# Fitting a nanobody to a methionine-rich patch on a DUF4242 protein

A methionine sits in the middle of this binding site, on a helix, with a glutamate beside it and more methionines nearby. Its long, flexible, oily side chain offers a binder something to nestle against, while polar groups surround it. The target is a DUF4242 domain-containing protein from Chloroflexota, possibly just one domain of it, and the binder is a 121-residue nanobody. All structures and binding effects described here are computed, not measured.

Target sequence: MPRFIAVHTLPYTEAQFMEMLKQPMPKPPRGVAWKQTYCSFADHKFFCEWESPDKEAIEQTFKAMNMPFEAIHPVRLFDVAKKKLEK

Starting nanobody: QVQLQESGGGLVQAGGSLRLSCAASGRSFVILRMGWYRQAPGKERELVATIYFWGQEEYADSVRGRFTIARDNAKNTVYLQMNSLNPEDTAVYYCNARIVPEGDDKAEDYWGQGTQVTVSS

Computed backbone of the complex, before any changes:
Amino acid sequence: MPRFIAVHTLPYTEAQFMEMLKQPMPKPPRGVAWKQTYCSFADHKFFCEWESPDKEAIEQTFKAMNMPFEAIHPVRLFDVAKKKLEK
Amino acid sequence: QVQLQESGGGLVQAGGSLRLSCAASGRSFVILRMGWYRQAPGKERELVATIYFWGQEEYADSVRGRFTIARDNAKNTVYLQMNSLNPEDTAVYYCNARIVPEGDDKAEDYWGQGTQVTVSS
Repeated sequence: MPRFIAVHTLPYTEAQFMEMLKQPMPKPPRGVAWKQTYCSFADHKFFCEWESPDKEAIEQTFKAMNMPFEAIHPVRLFDVAKKKLEK
Repeated sequence: QVQLQESGGGLVQAGGSLRLSCAASGRSFVILRMGWYRQAPGKERELVATIYFWGQEEYADSVRGRFTIARDNAKNTVYLQMNSLNPEDTAVYYCNARIVPEGDDKAEDYWGQGTQVTVSS
């Protein structure tokens, strides 16, 4: 499954972020999944890892969730310890 | 601090339509959910429709298919489109929002003043 990093500038505090996560989410489209996020609350930056068949499916998901974004990048993970570029 | 301003109520004949609006204003905040409750004379306040942060919508069974909730996040505003109104929809409609203000670690409920909707037969 292709992996993507979405980049957001968002004004959320940690408390606001945690409360919004408690809210019910619509079921994502088939094959689209939010995996994890690196949160920089101090810099108002969020880097969200997604699995998805393509970028457009993520964009439509963000539109439905009213989630602005700066960019969505297809990525692969390089594991430094193993010297391996993961699929 | 956070204020909710409702508009759009009024008198309408059965079968007609109305559109309610509720705008949230104040310092920086996050709206966790926003929507509408209603209260008819002698009855308890009941949920009509709510839209949650991530876009999920919830409707009372009595309005499903006739009412549509929508939002404009740039304006922190929700709308309730009420179609095929009948006299049983007559009530005071209250905007409700659950909000986390900036600088606060707790969500709180906020209520509007209410707007009267009257459906004549």

Residues are numbered sequentially along each chain, with no antibody numbering scheme.

That central methionine is the target's M20, which shares a helix with A15, Q16 and E19. A loop carrying Q23, P24, M25 and P26 follows. Y12 lies just before the helix, and a separate stretch from K63 to M67 completes the site.

In the starting nanobody, L32 of CDR1 and F53 and W54 of CDR2 all touch M20. W54 also hydrogen bonds to the M20 backbone and reaches the target's Q23, M25, M65 and M67. Around them, the binder's V30 meets Y12 and Q16, Y52 and Q56 face the P24 loop, framework residue N73 touches N66, and V100 of CDR3 lies against Q16 and E19.

Each trial mutates the best design so far and is compared with it.

## Trial 1: L32K

With L32K, the modelled interaction gets much weaker. The binder's leucine lies against the target's E19, M20 and Q23, whereas the lysine variant has no reliable predicted pose. A positive charge near E19 looks attractive on paper, but the position also borders M20, and partly burying a charge there probably costs too much. The starting design stays.

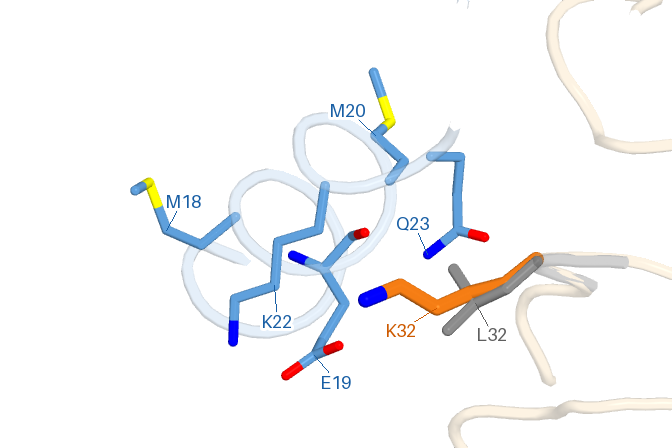
L32K, laid onto the earlier design's pose near the target's E19, M20 and Q23, with the old side chain in gray, the new one in orange and target residues in blue. These views use one predicted model apiece and draw its polar contacts as dashes; the discussion ignores those that don't recur across predictions.

## Trial 2: F53I

F53I increases predicted affinity. The phenylalanine in CDR2 spans the target's Y12, M20, Q23 and M67, while isoleucine touches only M20 and Q23. Lost contacts alone can't explain a gain. One possibility is that the ring crowds this spot, and a smaller hydrophobic side chain covers M20 while letting its neighbours settle. This becomes the best design so far.

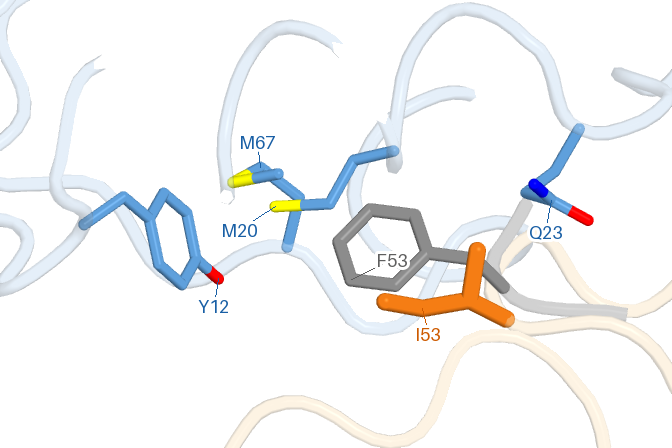
F53I beside the target's Y12, M20, Q23 and M67.

## Trial 3: L32R+Y52I

The modelled interface deteriorates sharply with L32R+Y52I. Beforehand, the binder's L32 touches E19, M20 and Q23, and its Y52 rests on P24. Afterwards, the complex can't be placed with any certainty. Arginine is the natural suspect given the lysine result, but the mutations arrive together and their effects can't be separated. Neither is kept.

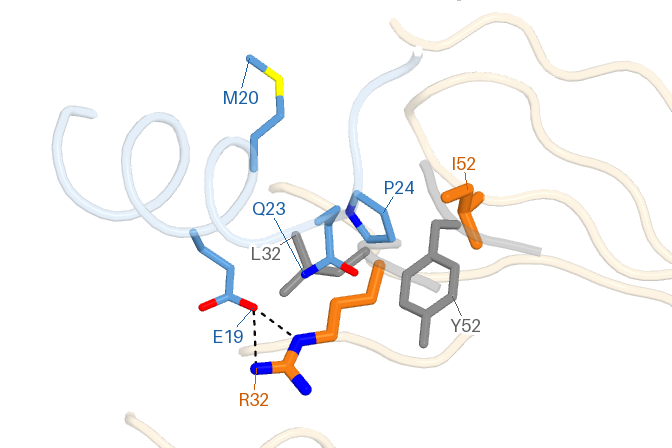
L32R+Y52I with the target's E19, M20, Q23 and P24.

## Trial 4: Q56N

Q56N leaves predicted affinity about the same. In the best design so far, this CDR2 glutamine touches the target's P24 and M25 and hydrogen bonds to the M25 backbone. Asparagine carries the same amide on a shorter stalk, preserves these interactions and adds contact with P26. That brings no clear benefit, so Q56 stays.

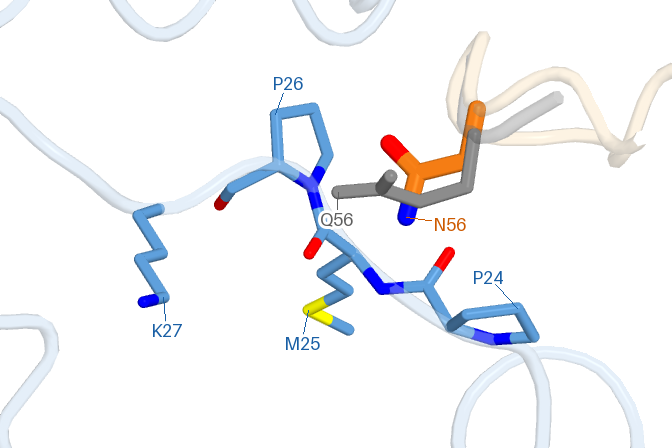
Q56N along the target's P24, M25, P26 and K27.

## Trial 5: Q56H

The modelled interaction holds steady under Q56H. Histidine keeps only the contact with the target's P24, giving up M25 and the hydrogen bond to its backbone. That bond apparently adds little, perhaps because water can satisfy an exposed loop backbone equally well. Glutamine remains.

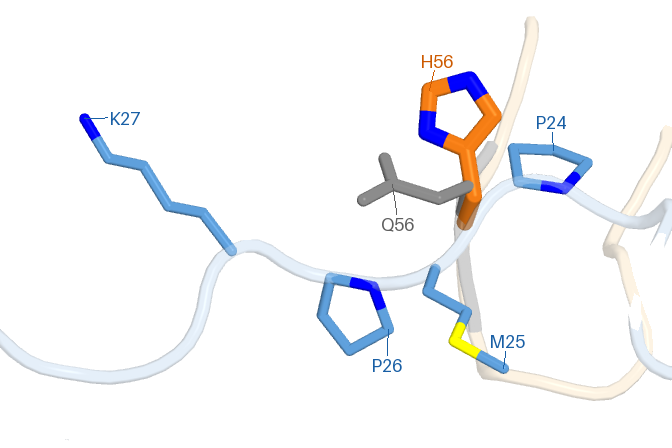
Q56H near the target's P24, M25, P26 and K27.

## Trial 6: L32V

Predicted affinity decreases with L32V. Valine touches the same target residues as leucine, E19, M20 and Q23, so the difference presumably lies in how well it fits. It is shorter and branches right next to the backbone, which may leave the space against the helix less well filled. Leucine is retained.

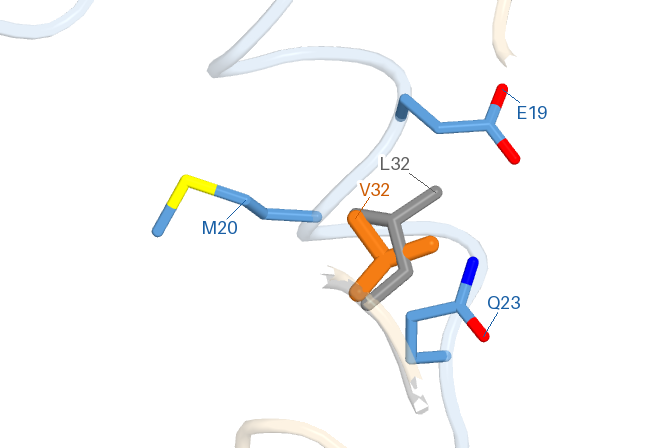
L32V facing the target's E19, M20 and Q23.

## Trial 7: F29Y

F29Y makes no appreciable difference to the modelled interface. This CDR1 residue only grazes the target's Q16, with or without the added hydroxyl, which finds no hydrogen-bond partner on the target. F29 stays.

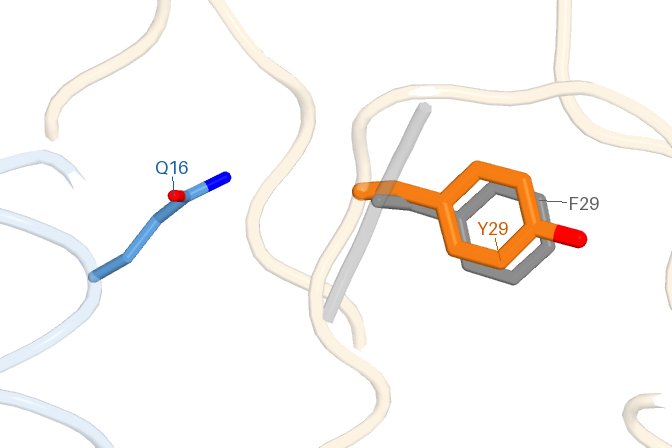
F29Y near the target's Q16.

## Trial 8: L32I

Under L32I, the modelled interaction gets weaker. Isoleucine holds on to the target's E19 and Q23 but loses leucine's contact with M20. The two side chains have the same size and similar hydrophobicity, which points to shape: like valine, isoleucine branches at its first side-chain carbon, while leucine forks one carbon farther out. The mutation is dropped.

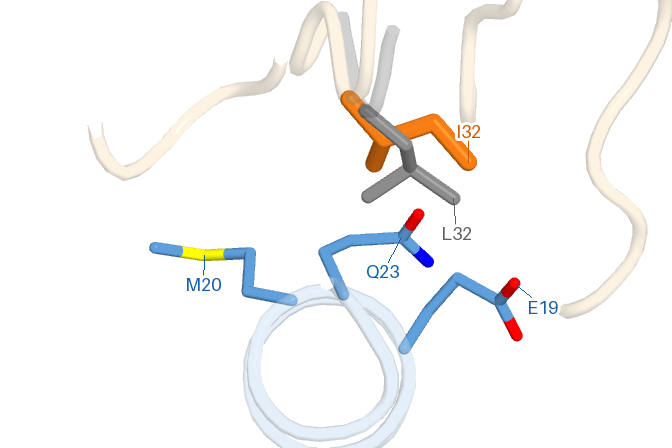
L32I alongside the target's E19, M20 and Q23.

## Trial 9: L32K

L32K, now on the design carrying I53, greatly decreases predicted affinity. Leucine's contacts with the target's E19, M20 and Q23 again give way to an uncertain pose. The smaller neighbour at position 53 evidently doesn't make lysine acceptable, and L32 stays.

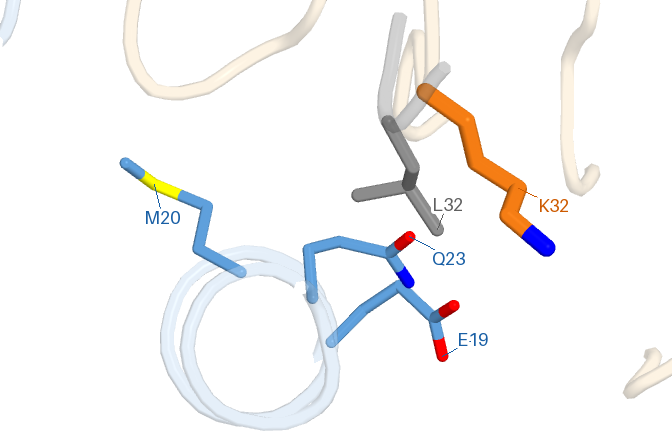
L32K with the target's E19, M20 and Q23.

## Trial 10: V100S

With V100S, predicted affinity is essentially unchanged. Valine in CDR3 lies against the target's Q16 and E19, and its backbone hydrogen bonds to Q16. Serine keeps both neighbours but loses the bond. A small polar residue may be tolerated because both partners are polar themselves. With nothing gained, valine is kept.

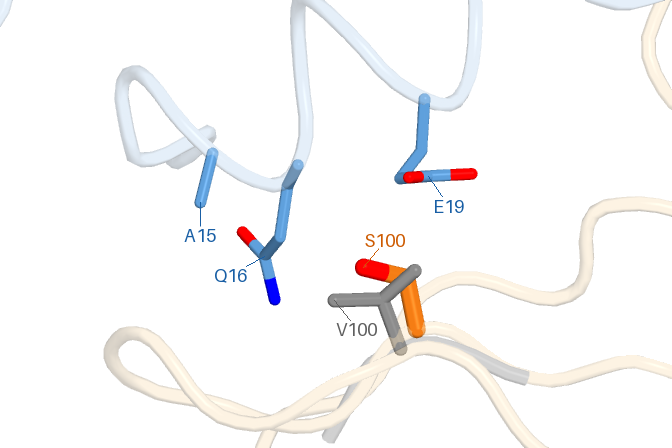
V100S beside the target's A15, Q16 and E19.

## Trial 11: Y52N

Y52N leaves the modelled interface about as good as before. The tyrosine rests against the target's P24, whereas asparagine hydrogen bonds to that residue's backbone. Elsewhere, the binder's W54 gains a hydrogen bond to the Q23 backbone and its Q56 loses touch with P24. The new polar interactions seem to just offset the lost packing, and Y52 stays.

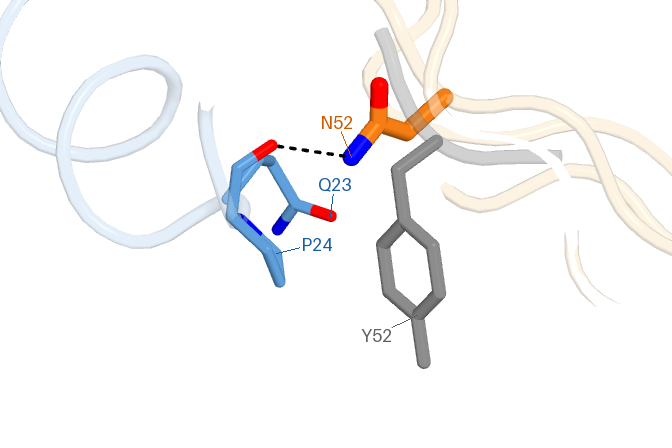
Y52N next to the target's Q23 and P24.

## Trial 12: G55N

The modelled interaction gets stronger with G55N. Glycine at this CDR2 position has no steady contact with the target, while asparagine hydrogen bonds to the backbone of the target's A64.

A64 lies near the end of a helix, where backbone carbonyls often lack a partner. Asparagine also tolerates many of the turn conformations that glycine adopts, so it plausibly adds an anchor without distorting the loop. The best design so far now carries F53I+G55N.

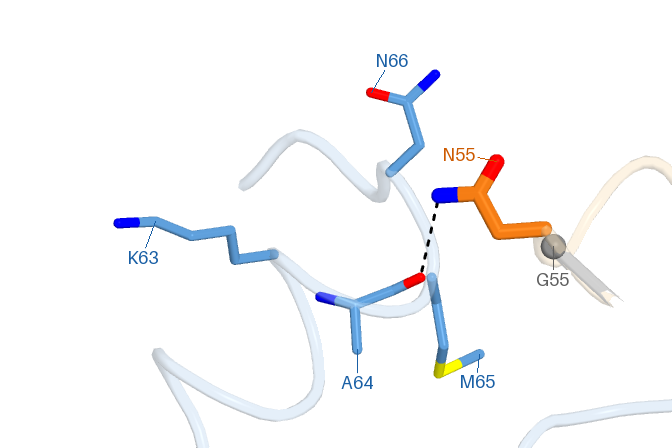
G55N by the target's K63, A64, M65 and N66.

## Trial 13: L32I

On the design with N55, L32I makes the modelled interface deteriorate badly. This time isoleucine retains the target's E19, M20 and Q23, and the binder's N73 even gains a hydrogen bond to N66. The contacts don't explain the drop. They do suggest that losing M20 was not the whole story in trial 8, and that touching the same residues is no guarantee of fitting them well. Leucine stays.

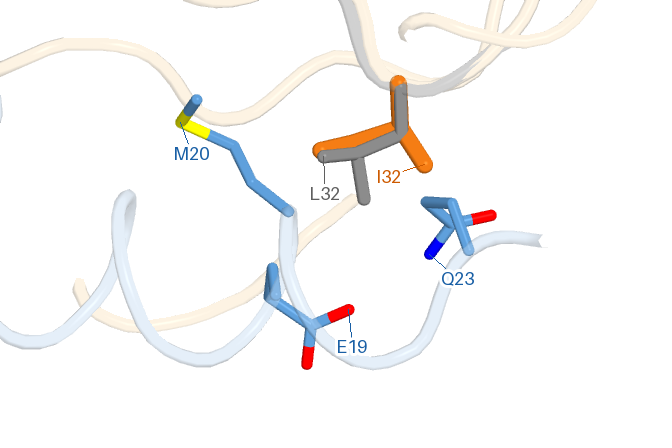
L32I against the target's E19, M20 and Q23.

## Trial 14: V100I+P101G

V100I+P101G increases predicted affinity. Isoleucine preserves valine's contacts with the target's Q16 and E19, along with the backbone hydrogen bond to Q16, and extends to A15. Position 101 only brushes Q16, whether it is proline or glycine.

The extra carbon may cover more of the helix, and replacing a rigid proline may let CDR3 settle more comfortably. Either or both could be responsible. The pair joins the best design so far.

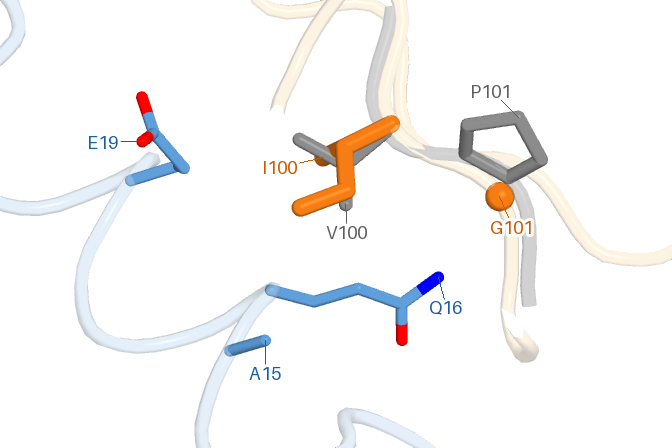
V100I+P101G over the target's A15, Q16 and E19.

## Trial 15: N55G+I100V

Predicted affinity decreases with N55G+I100V, which reverses two earlier mutations while leaving G101 in place. Position 55 trades its hydrogen bond to the target's A64 for a faint touch on A64 and M65, and position 100 no longer reaches A15. The loss fits the earlier benefit of N55, but can't show how much I100 contributes separately. Both N55 and I100 stay.

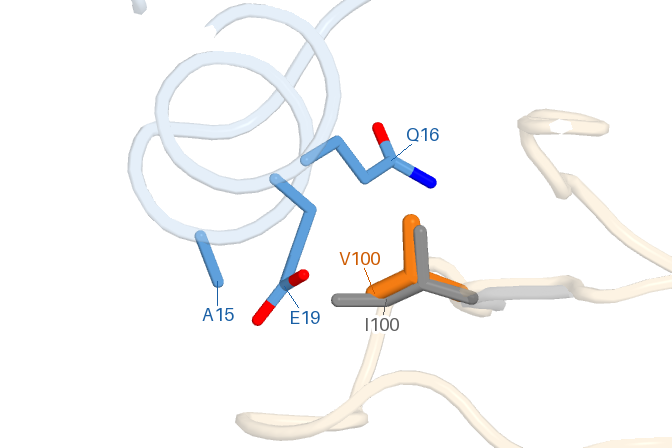
I100V with the target's A15, Q16 and E19.

## Trial 16: A107P

A107P neither strengthens nor weakens the modelled interaction noticeably. Alanine and proline at this CDR3 position both lie against the target's E19. The loop seems to accept the stiffer residue without profiting from it, so alanine remains.

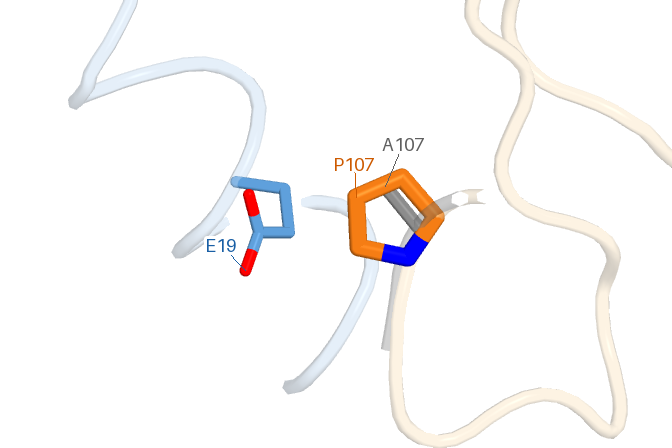
A107P beside the target's E19.

## Trial 17: D105E

The modelled interface is much the same with D105E. Both acidic side chains merely skim the target's A15, so lengthening this CDR3 residue gives it no new partner. D105 is kept.

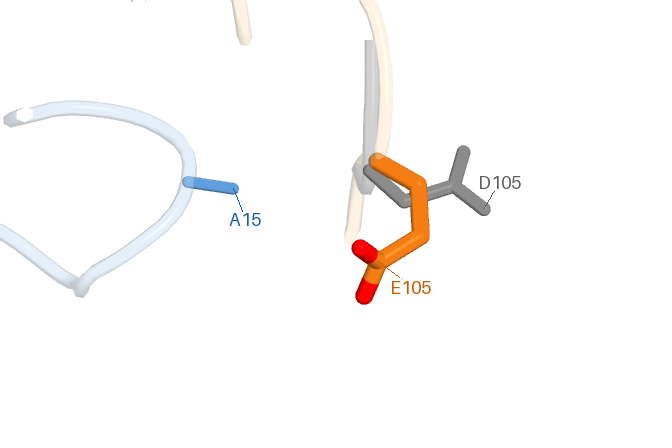
D105E near the target's A15.

## Trial 18: L32I+D105S

With L32I+D105S, the modelled interaction gets weaker. Isoleucine still meets the target's E19, M20 and Q23, and serine is as marginal to A15 as aspartate was. CDR2, however, loosens its hold on the target's loop: Y52 and W54 lose P24, and Q56 loses P26. L32I is the likelier cause, having hurt twice by itself, although D105S is never tested alone. Neither is carried forward.

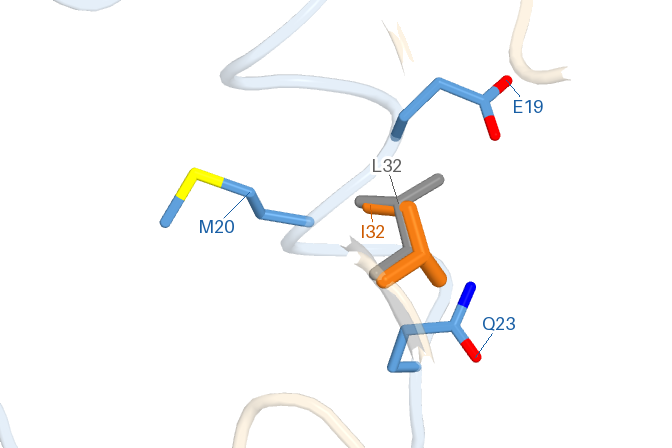
L32I near the target's E19, M20 and Q23.

## The resulting design

The best design overall comes from trial 14 and carries F53I+G55N+V100I+P101G. Its predicted affinity is far higher than that of the starting nanobody, and its interface is modelled with confidence.

Final nanobody: QVQLQESGGGLVQAGGSLRLSCAASGRSFVILRMGWYRQAPGKERELVATIYIWNQEEYADSVRGRFTIARDNAKNTVYLQMNSLNPEDTAVYYCNARIIGEGDDKAEDYWGQGTQVTVSS

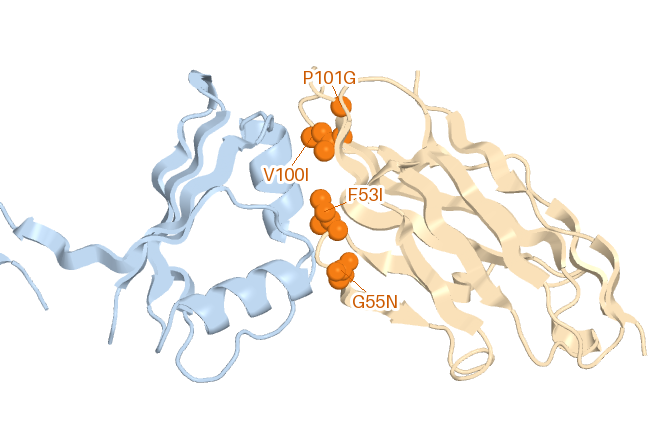
The whole final complex, with the target in pale blue, the binder in pale orange and the side chains that differ from the start as orange spheres.

## What this target wants from a binder

The predictions favor a well-shaped hydrophobic cluster around the target's M20. Leucine at binder position 32 beats every replacement tried, and isoleucine suits position 53 better than phenylalanine. V30 and W54 complete the cluster, with the tryptophan spanning the target's methionines and hydrogen bonding to the M20 backbone. Neither of those two is mutated here, so their importance is inferred from contacts alone.

Around that core, the predictions favor asparagine at 55, within reach of the target's A64 backbone, and isoleucine at 100 paired with glycine at 101, along the helix from A15 to E19. Positions 29, 52, 56, 105 and 107 accept the single mutations tried with little change.

The main things to avoid are at position 32: a positive charge, however inviting the target's E19 looks, and the early branching of valine or isoleucine. Near M20, the models appear to reward side-chain fit more than a longer list of contacts.